The target was a GntR family transcriptional regulator from Actinomycetes, or possibly one domain of it: MVSADEADTRIPPSRRRSTRVPLADKVHDMLLVQFMNGKRPPGQRLNIDKLSRELDLSPTPVREALARLEHTGFVRREALRGYEVAPLLSPTEIVQLMEARLLLEPTLASEATTRATPEFLGELEETIDVMEKVGEEVADGEALRQCWLADESFHALISRQAENLFIERAYQSIGGQLQRFRLIGEAGVSHAHSAAQEHRRIYEALSAGNAEEAAARMRQHIESAKRRTLEDEKAAQEAQQSTTD

The starting design was a 63-residue minibinder: MTIEEKIIAKYAQKLYEQGGEVTKEFVADLFDEMKSNGFDDKDVDYALPAVLIFGEIKALAKQ

Modelled complex:
Amino acid sequence: MVSADEADTRIPPSRRRSTRVPLADKVHDMLLVQFMNGKRPPGQRLNIDKLSRELDLSPTPVREALARLEHTGFVRREALRGYEVAPLLSPTEIVQLMEARLLLEPTLASEATTRATPEFLGELEETIDVMEKVGEEVADGEALRQCWLADESFHALISRQAENLFIERAYQSIGGQLQRFRLIGEAGVSHAHSAAQEHRRIYEALSAGNAEEAAARMRQHIESAKRRTLEDEKAAQEAQQSTTD
Amino acid sequence: MTIEEKIIAKYAQKLYEQGGEVTKEFVADLFDEMKSNGFDDKDVDYALPAVLIFGEIKALAKQ
């Protein structure tokens, strides 16, 4: 049947890409630093006009930065009210997020292995190097942000290299970056070294062309990340209870 | 605007006016002003990256 649905360009426009918008990038970076340092807590509304005045900018780069943050899960758009800082995940939701990652990411790692190129492996190693460096030094808010971005980039590079559009889209739709970001900031970068080691093990399997091992090491990494995230959540709640005593 | 926001804006403007150059004196002045206004180590650790990024925003907005 030929209908309006066939003429429908419901495939969303590809993400805005490649066109450089340096000002929007810096607004994005500023907001991330504010989230990491607790200056804008979960649930806080993000008013475009107020942000524009605070930064002495037009609304356009602010709107673009917020759209990018929404896409990556740091910010939530409420249809009638604009943007807000994404809420934290509960322990139950963290488990569910990690179960979803376990369905998707080992497959992405396996598929990326069969398509690995020297350029891809070089980019991947750069993300690992950033995380290793942060794990060796006392971090400020910028170092924590760079570590978080490097972790996100590692997984995004693998997802893209797998060349499976629908698995990549499913992976991108999973929220939880704010929960992870907040926990890293509160505990410092205590887990960056461990994550970097796990990333390097995945990288080694990818570099060797061993798709089965890449998937297995990705699975092990996600299980370790789950454990660390739940431990950090528990420790944060215990510290909060101690200060209220 | 909070006191913290005023200090950050002040130093971002100074950084912009000196061409983006970050000196030891600049950083020390920022940290001293933060501490003299009663901000804790966590706030002080936030101040430098915030100043750097806000200074870059000012420079890009003027292009």
């Amino acid at each position: 049947m030929v209908s309006a649905d066939e003429a429908d360009t419901r495939i969303p426009p590809s993400r805005r890409r490649s066109t450089r918008v340096p000002l929007a990038d810096k607004v994005h970076d500023m907001l991330l630093v504010q989230f990491m340092n607790g200056k804008r807590p979960p649930g806080q509304r993000l008013n475009i006009d107020k942000l524009s005045r605070e930064l002495d900018l037009s609304p356009t780069p602010v709107r673009e930065a917020l759209a990018r943050l929404e896409h990556t899960g740091f910010v939530r758009r409420e249809a009638l009210r604009g943007y807000e800082v994404a809420p934290l995940l509960s322990p139950t939701e963290i488990v569910q997020l990690m179960e979803a990652r376990l369905l998707l990411e080992p497959t992405l790692a396996s598929e990326a292995t069969t398509r690995a190129t020297p350029e891809f492996l070089g980019e991947l190693e750069e993300t690992i190097d950033v995380m290793e460096k942060v794990g060796e030094e006392v971090a400020d808010g910028e170092a924590l942000r760079q570590c978080w971005l490097a972790d996100e980039s590692f997984h995004a590079l693998i997802s893209r290299q797998a060349e499976n559009l629908f698995i990549e889209r499913a992976y991108q739709s999973i929220g939880g970056q704010l929960q992870r970001f907040r926990l890293i900031g509160e505990a410092g970068v205590s887990h960056a070294h461990s994550a970097a080691q796990e990333h390097r093990r995945i990288y080694e399997a990818l570099s060797a062309g061993n798709a089965e091992e890449a998937a297995a090491r990705m699975r092990q990494h996600i299980e370790s990340a789950k454990r660390r995230t739940l431990e950090d959540e528990k420790a944060a709640q215990e510290a909060q209870q101690s200060t209220t005593d | 605007m909070t006191i913290e926001e005023k200090i950050i804006a002040k130093y971002a403007q100074k950084l912009y006016e000196q061409g983006g150059e970050v000196t030891k004196e600049f950083v020390a002045d920022l940290f001293d002003e933060m501490k003299s206004n009663g901000f804790d180590d966590k706030d002080v650790d936030y101040a430098l990256p915030a100043v750097l990024i806000f200074g870059e925003i000012k420079a890009l907005a003027k292009q």

Every structure and outcome described here came from a prediction model, and binding was never measured.

The site centred on the target helix bearing Leu23, Lys26, Asp29, Met30, Val33, Gln34 and Asn37, with Pro22, Lys39, Leu55, Leu57 and Glu142 nearby. The binder's third helix lay along this surface, presenting Tyr46, Pro49, Ile53, Phe54, Ile57 and Leu60. Charge pairs flanked these mostly nonpolar contacts: binder Glu4 and Asp43 formed salt bridges with target Lys39, and binder Glu56 paired with target Lys26.

## Step 1: D45R

Binder Asp45, on the third helix, only grazed target Asp140 and Gly141. Replacing it with arginine was predicted to improve binding, and the swap was carried forward. Arg45 rested against target Ala139 and Asp140, and its backbone hydrogen-bonded to that of Gly141. Removing a negative charge beside an acidic loop probably helped, as may the longer reach of arginine.

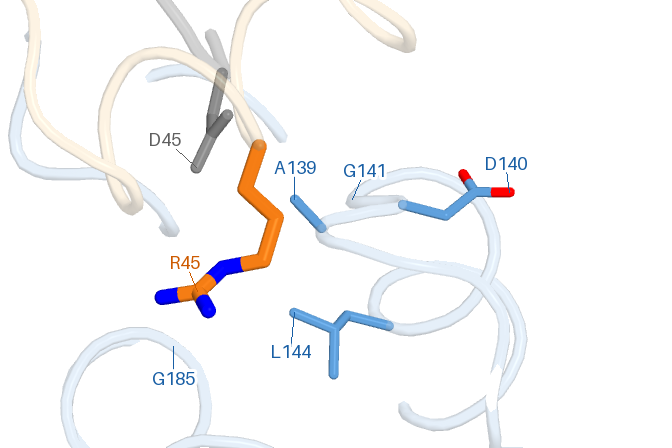
D45R is shown with the old side chain in gray, the new one in orange, and target residues including Ala139, Asp140 and Gly141 in blue. Dashes in these pictures mark polar contacts in a single prediction; only those that persist from model to model count as bonds in the text.

## Step 2: A50W

Tryptophan replaced binder Ala50, which had made light contact with target Met30. This variant was expected to be a much weaker binder than the best design so far. It could not be placed on the target with confidence, perhaps because the bulky indole ring had no room between the closely set helices.

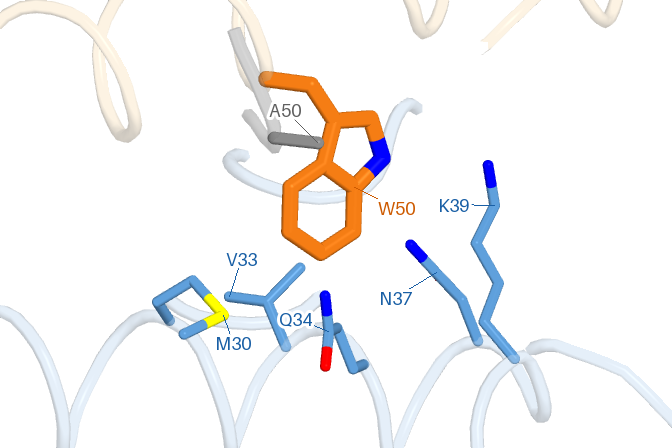
A50W is shown with target Met30, Val33, Gln34, Asn37 and Lys39.

## Step 3: E4Q

Glu4, on the binder's first helix and salt-bridged to target Lys39, became glutamine. The swap was predicted to impair binding severely, and no reliable bound arrangement emerged. Glutamine has nearly the shape of glutamate but is neutral, which suggested that the negative charge mattered here.

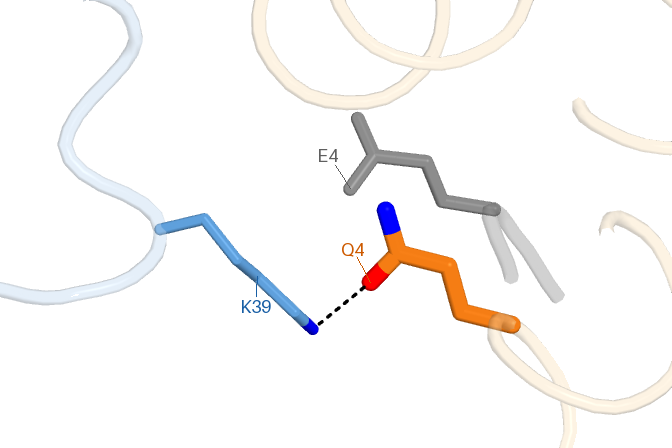
E4Q appears with target Lys39.

## Step 4: A61Y

Near the end of the third helix, binder Ala61 just brushed target Leu57. With tyrosine there, the design was expected to be a weaker binder. The ring did reach target Leu23 and Leu57, but distant contacts shifted: binder Tyr46 traded target Gln34 and Lys39 for Met36 and Gly141, and binder Ile53 lost target Val33. Extra bulk at one end may have levered the helix out of position.

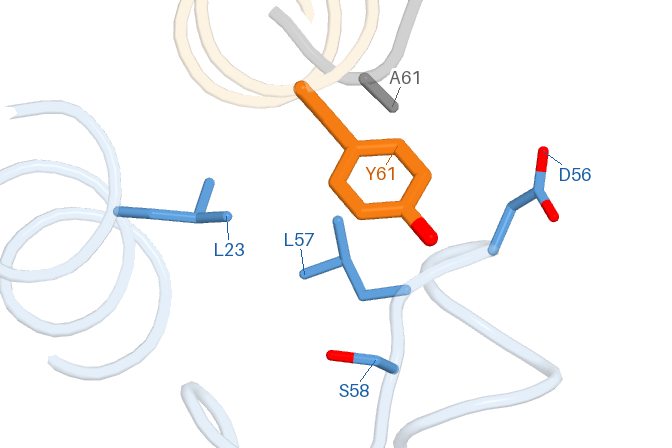
A61Y is drawn with target Leu23, Asp56, Leu57 and Ser58.

## Step 5: L52I

Binder Leu52, which had no persistent contact with the target, was changed to its isomer isoleucine. This was predicted to improve binding, so the best design so far became D45R/L52I. Ile52 lay against target Glu142, and binder Leu48, a turn away, now did too. Branching closer to the backbone may have offered a better surface for the nonpolar stem of that glutamate.

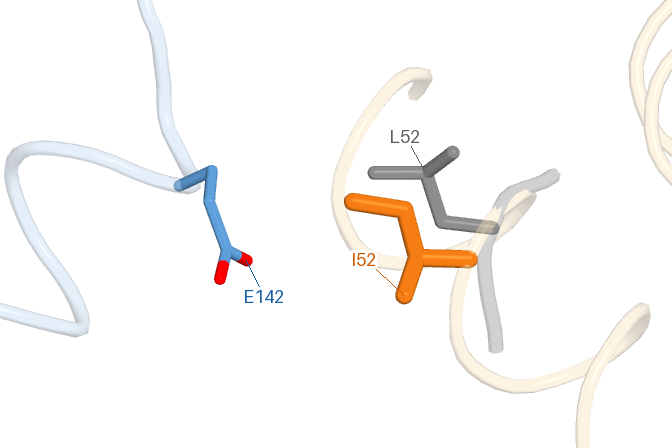
L52I is shown with target Glu142.

## Step 6: R45L/L60S

Leucine replaced binder Arg45, which had met target Asp140 and Gly141, while serine replaced binder Leu60, which had rested on target Leu23. Together the swaps were predicted to impair binding greatly.

Leu45 kept the backbone hydrogen bond to target Gly141 and reached Leu144, while Ser60 left target Leu23 and hydrogen-bonded to Lys26. Binder Tyr46 and Phe54 also lost some of their partners. The missing charge at 45 or the missing nonpolar surface at 60 could have been responsible.

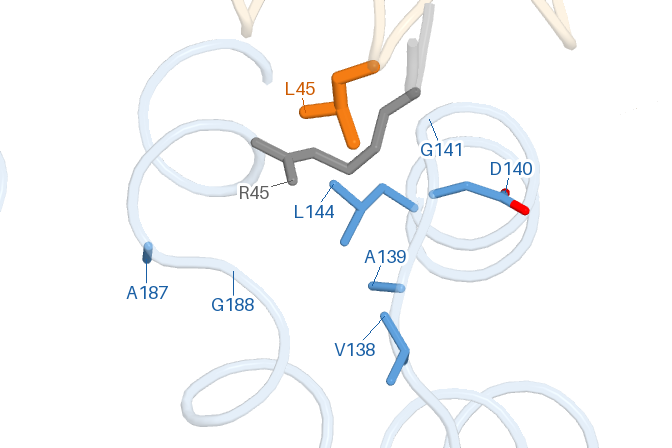
R45L is drawn with target residues including Asp140, Gly141 and Leu144.

## Step 7: I53F/F54I

These swaps exchanged two binder neighbours: Ile53, which sat against target Asp29, Met30 and Val33, and Phe54, which touched target Met30 and Leu55. A far weaker binder was expected, and the complex could not be modelled confidently. Composition was unchanged, so the placement of each shape around target Met30 apparently mattered, though neither swap could be blamed alone.

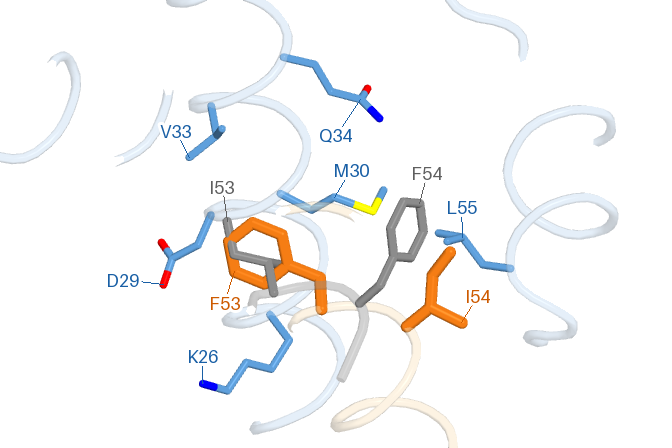
I53F/F54I is shown with target residues including Asp29, Met30, Val33 and Leu55.

## Step 8: S36A

Ser36, on the binder's second helix, made no lasting target contact. An alanine there was predicted to leave binding about the same and was not retained at this step. Ala36 likewise stayed clear of the target, which probably explained the lack of effect.

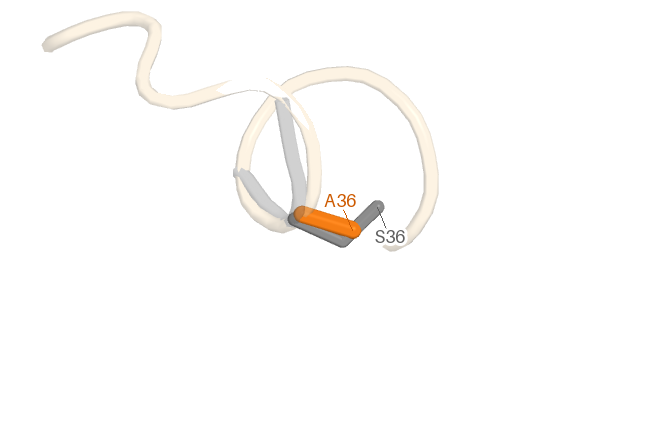
S36A is shown with the old binder laid onto the new pose and no target residue close enough to draw.

## Step 9: R45K/P49Q

Binder Arg45, beside target Asp140 and Gly141, became lysine, and binder Pro49, nestled among target Val33, Gly141 and Glu142, became glutamine. The pair was predicted to impair binding.

Lys45 only skimmed target Val138, and the backbone hydrogen bond was gone. Gln49 kept target Val33 and Gly141 but lost Glu142, as did binder Leu48 and Ile52. This edge of the interface seemed to have loosened even though position 45 remained positive.

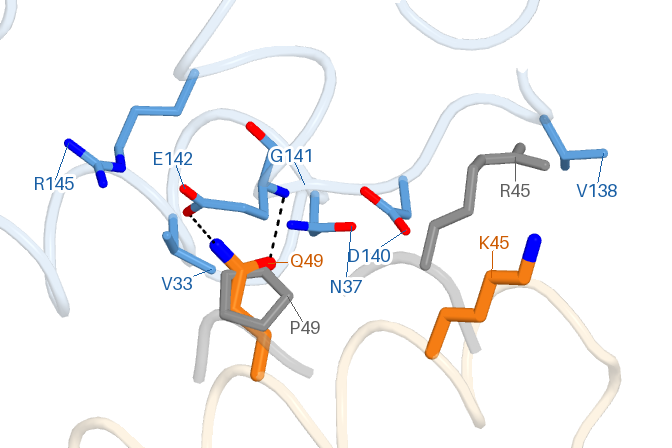
R45K/P49Q appears with target residues including Val33, Val138, Gly141 and Glu142.

## Step 10: F54I/L60Y

Isoleucine took the place of binder Phe54, a partner of target Met30 and Leu55, and tyrosine that of binder Leu60, a partner of target Leu23. The result was expected to be a much weaker binder.

Ile54 held on to target Met30 but not Leu55, whereas Tyr60 spread over target Pro22, Leu23 and Lys26. Binder Tyr46 and Ala50 also gained contact with target Met30. The contacts did not readily explain so large a setback.

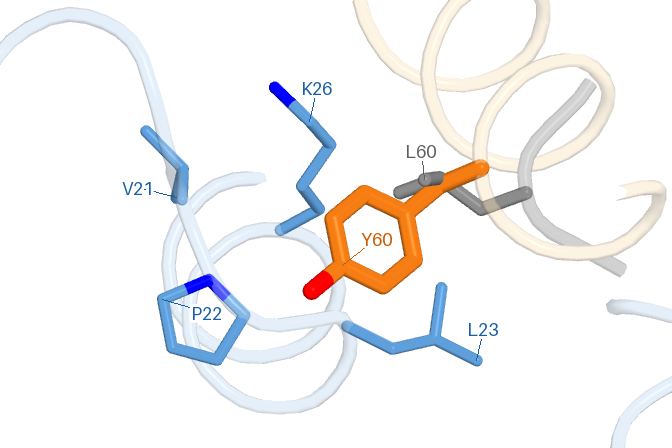
L60Y is drawn with target Val21, Pro22, Leu23 and Lys26.

## Step 11: E4D/I57H

Binder Glu4, paired with target Lys39, was shortened to aspartate, and binder Ile57, lying against target Leu23, Lys26 and Leu57, became histidine. These swaps were predicted to impair binding sharply, leaving no trustworthy model of the complex. Aspartate may have been too short to reach the lysine, histidine too polar for the leucine patch, or both.

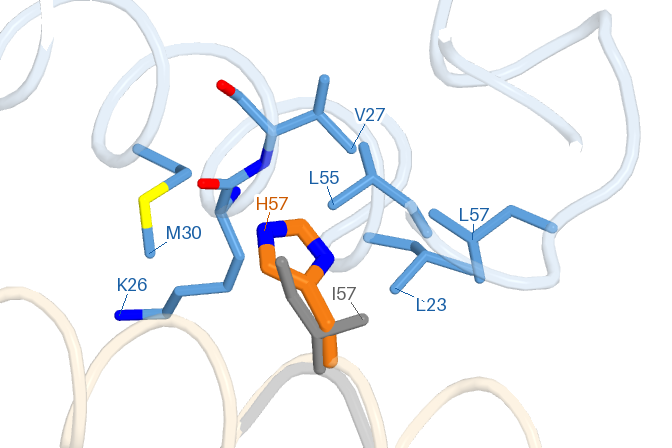
I57H is shown with the variant laid onto the earlier design's pose, among target residues including Leu23, Lys26 and Leu57.

## Step 12: P49V

Binder Pro49, in contact with target Val33, Gly141 and Glu142, was swapped for valine. The variant was expected to be a weaker binder. Val49 touched the same residues, but binder Arg45 lost its backbone hydrogen bond to target Gly141, and binder Leu48 parted from target Glu142. Although proline usually disturbs helices, its compact ring may have set a local shape that suited this surface.

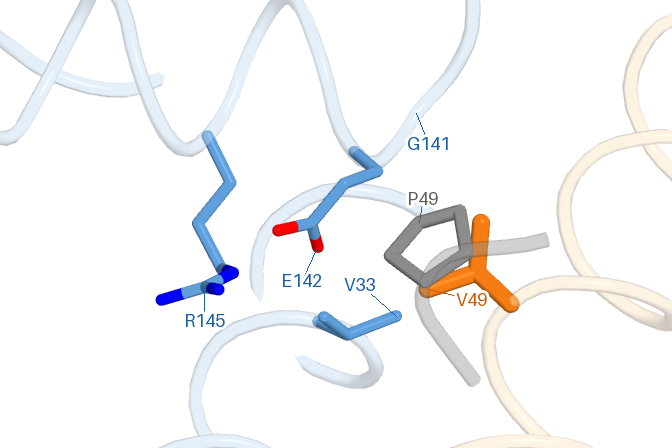
P49V appears with target Val33, Gly141, Glu142 and Arg145.

## Step 13: S36A/F54L

Alanine again replaced binder Ser36, away from the interface, and leucine replaced binder Phe54, which lay on target Met30 and Leu55. The combination was predicted to improve binding, and both swaps joined D45R/L52I in the best design so far.

Ala36 still had no target partner, and Leu54 touched target Met30 and Leu55 only lightly. Binder Ala50 settled against target Met30, while binder Arg45 left target Asp140. Since S36A alone had changed little, F54L was the likely source of the gain, perhaps because a smaller side chain let the helix sit closer.

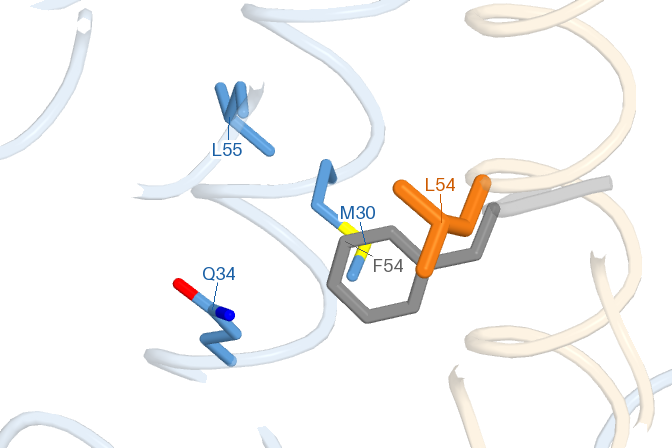
F54L is shown with target Met30, Gln34 and Leu55.

## Step 14: I53G

Binder Ile53 sat among target Asp29, Met30, Val33 and Arg145. Reducing it to glycine was predicted to impair binding severely. Gly53 made no stable contact, binder Ala50 lost target Met30, and binder Ile52 lost target Glu142. The swap probably left a hollow at the centre of the interface, and glycine's flexibility may also have destabilised the helix.

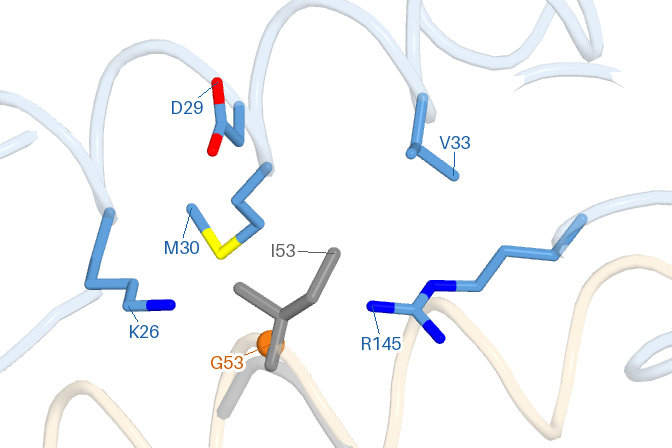
I53G is drawn with target Lys26, Asp29, Met30, Val33 and Arg145.

## Step 15: A28S

Ala28, on the binder's second helix and without a regular target partner, became serine. The design was expected to be neither a stronger nor a weaker binder, and the swap was not kept. Ser28 also stayed off the target, so the added hydroxyl presumably had little to contribute.

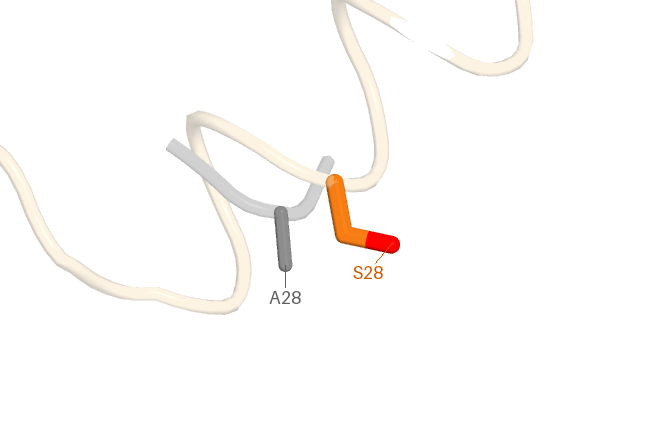
A28S is shown with no target residue near enough to be drawn.

## Step 16: E4G/R45L

Glycine replaced binder Glu4, the partner of target Lys39, and leucine replaced binder Arg45, which by now rested on target Ala139. A much weaker binder was expected.

The salt bridge from position 4 vanished, and binder Tyr46 slid from target Val33, Gln34 and Lys39 toward Met36. Leu45 still met target Asp140 and hydrogen-bonded to Gly141 through the backbone. Loss of the acid was a plausible cause, given E4Q, but R45L may have shared the blame.

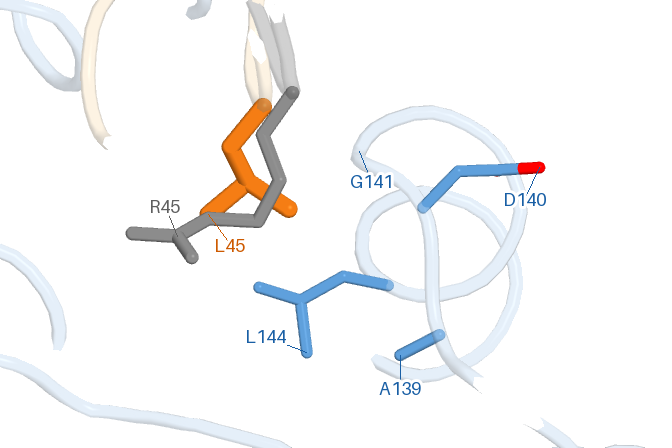
R45L appears with target Ala139, Asp140, Gly141 and Leu144.

## Step 17: D43T/P49Q

Binder Asp43, also salt-bridged to target Lys39, became threonine, and binder Pro49, against target Val33, Gly141 and Glu142, became glutamine. This was predicted to impair binding.

Thr43 lost the salt bridge. As in step 9, binder positions 48, 49 and 52 all came away from target Glu142, and here binder Ile53 also lost target Arg145. The recurring pattern suggested that Gln49 disturbed this edge, although its cost could not be separated from that of D43T.

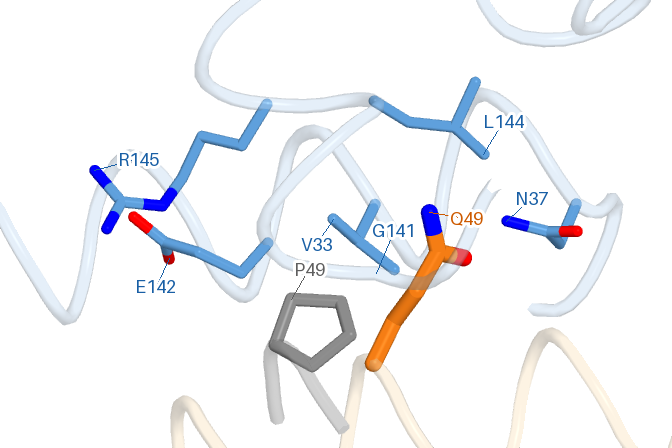
P49Q is shown with target residues including Val33, Gly141, Glu142 and Arg145.

## The final design and the target's preferences

The best design overall came from step 13, carried S36A/D45R/L52I/F54L, and was expected to be a far stronger binder than the start: MTIEEKIIAKYAQKLYEQGGEVTKEFVADLFDEMKANGFDDKDVRYALPAVIILGEIKALAKQ

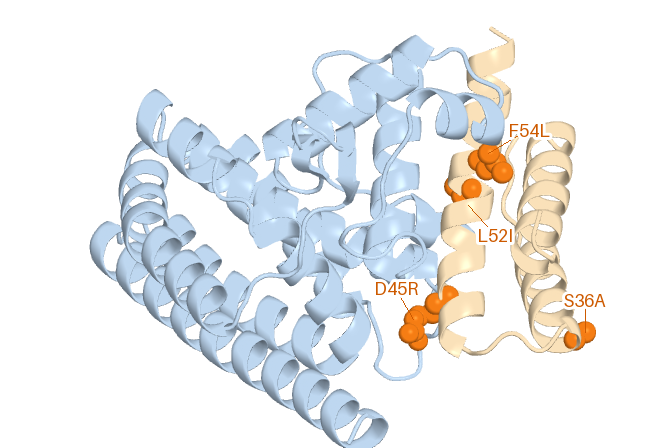
The final complex is shown with the target in pale blue, the binder in pale orange, and the side chains changed by S36A/D45R/L52I/F54L as orange spheres.

The predictions favored a closely fitting nonpolar helix face along target Leu23, Met30 and Val33. Binder Ile53 formed its centre, with Tyr46 at one end and Ile57 and Leu60 at the other. Moderate size suited this face: alanine was preferred to a large aromatic at binder positions 50 and 61, and leucine apparently to phenylalanine at 54. Glycine at 53 was strongly disfavored. Phenylalanine at 53, isoleucine at 54, histidine at 57 and serine or tyrosine at 60 appeared only in double swaps, all of which fared badly.

Along target Ala139 to Glu142, the predictions favored binder Arg45 over aspartate, Pro49 over valine and Ile52 over leucine. The target's lysines were met by acids: binder Glu4 and Asp43 at Lys39, and binder Glu56, which was never varied, at Lys26. Glu4 had the clearest support, since even glutamine could not stand in for it. Binder positions 28 and 36 tolerated the small swaps tried. Overall, the predictions favored keeping these charge pairs and a snug central fit, and avoiding bulk that added local contacts while displacing the rest of the helix.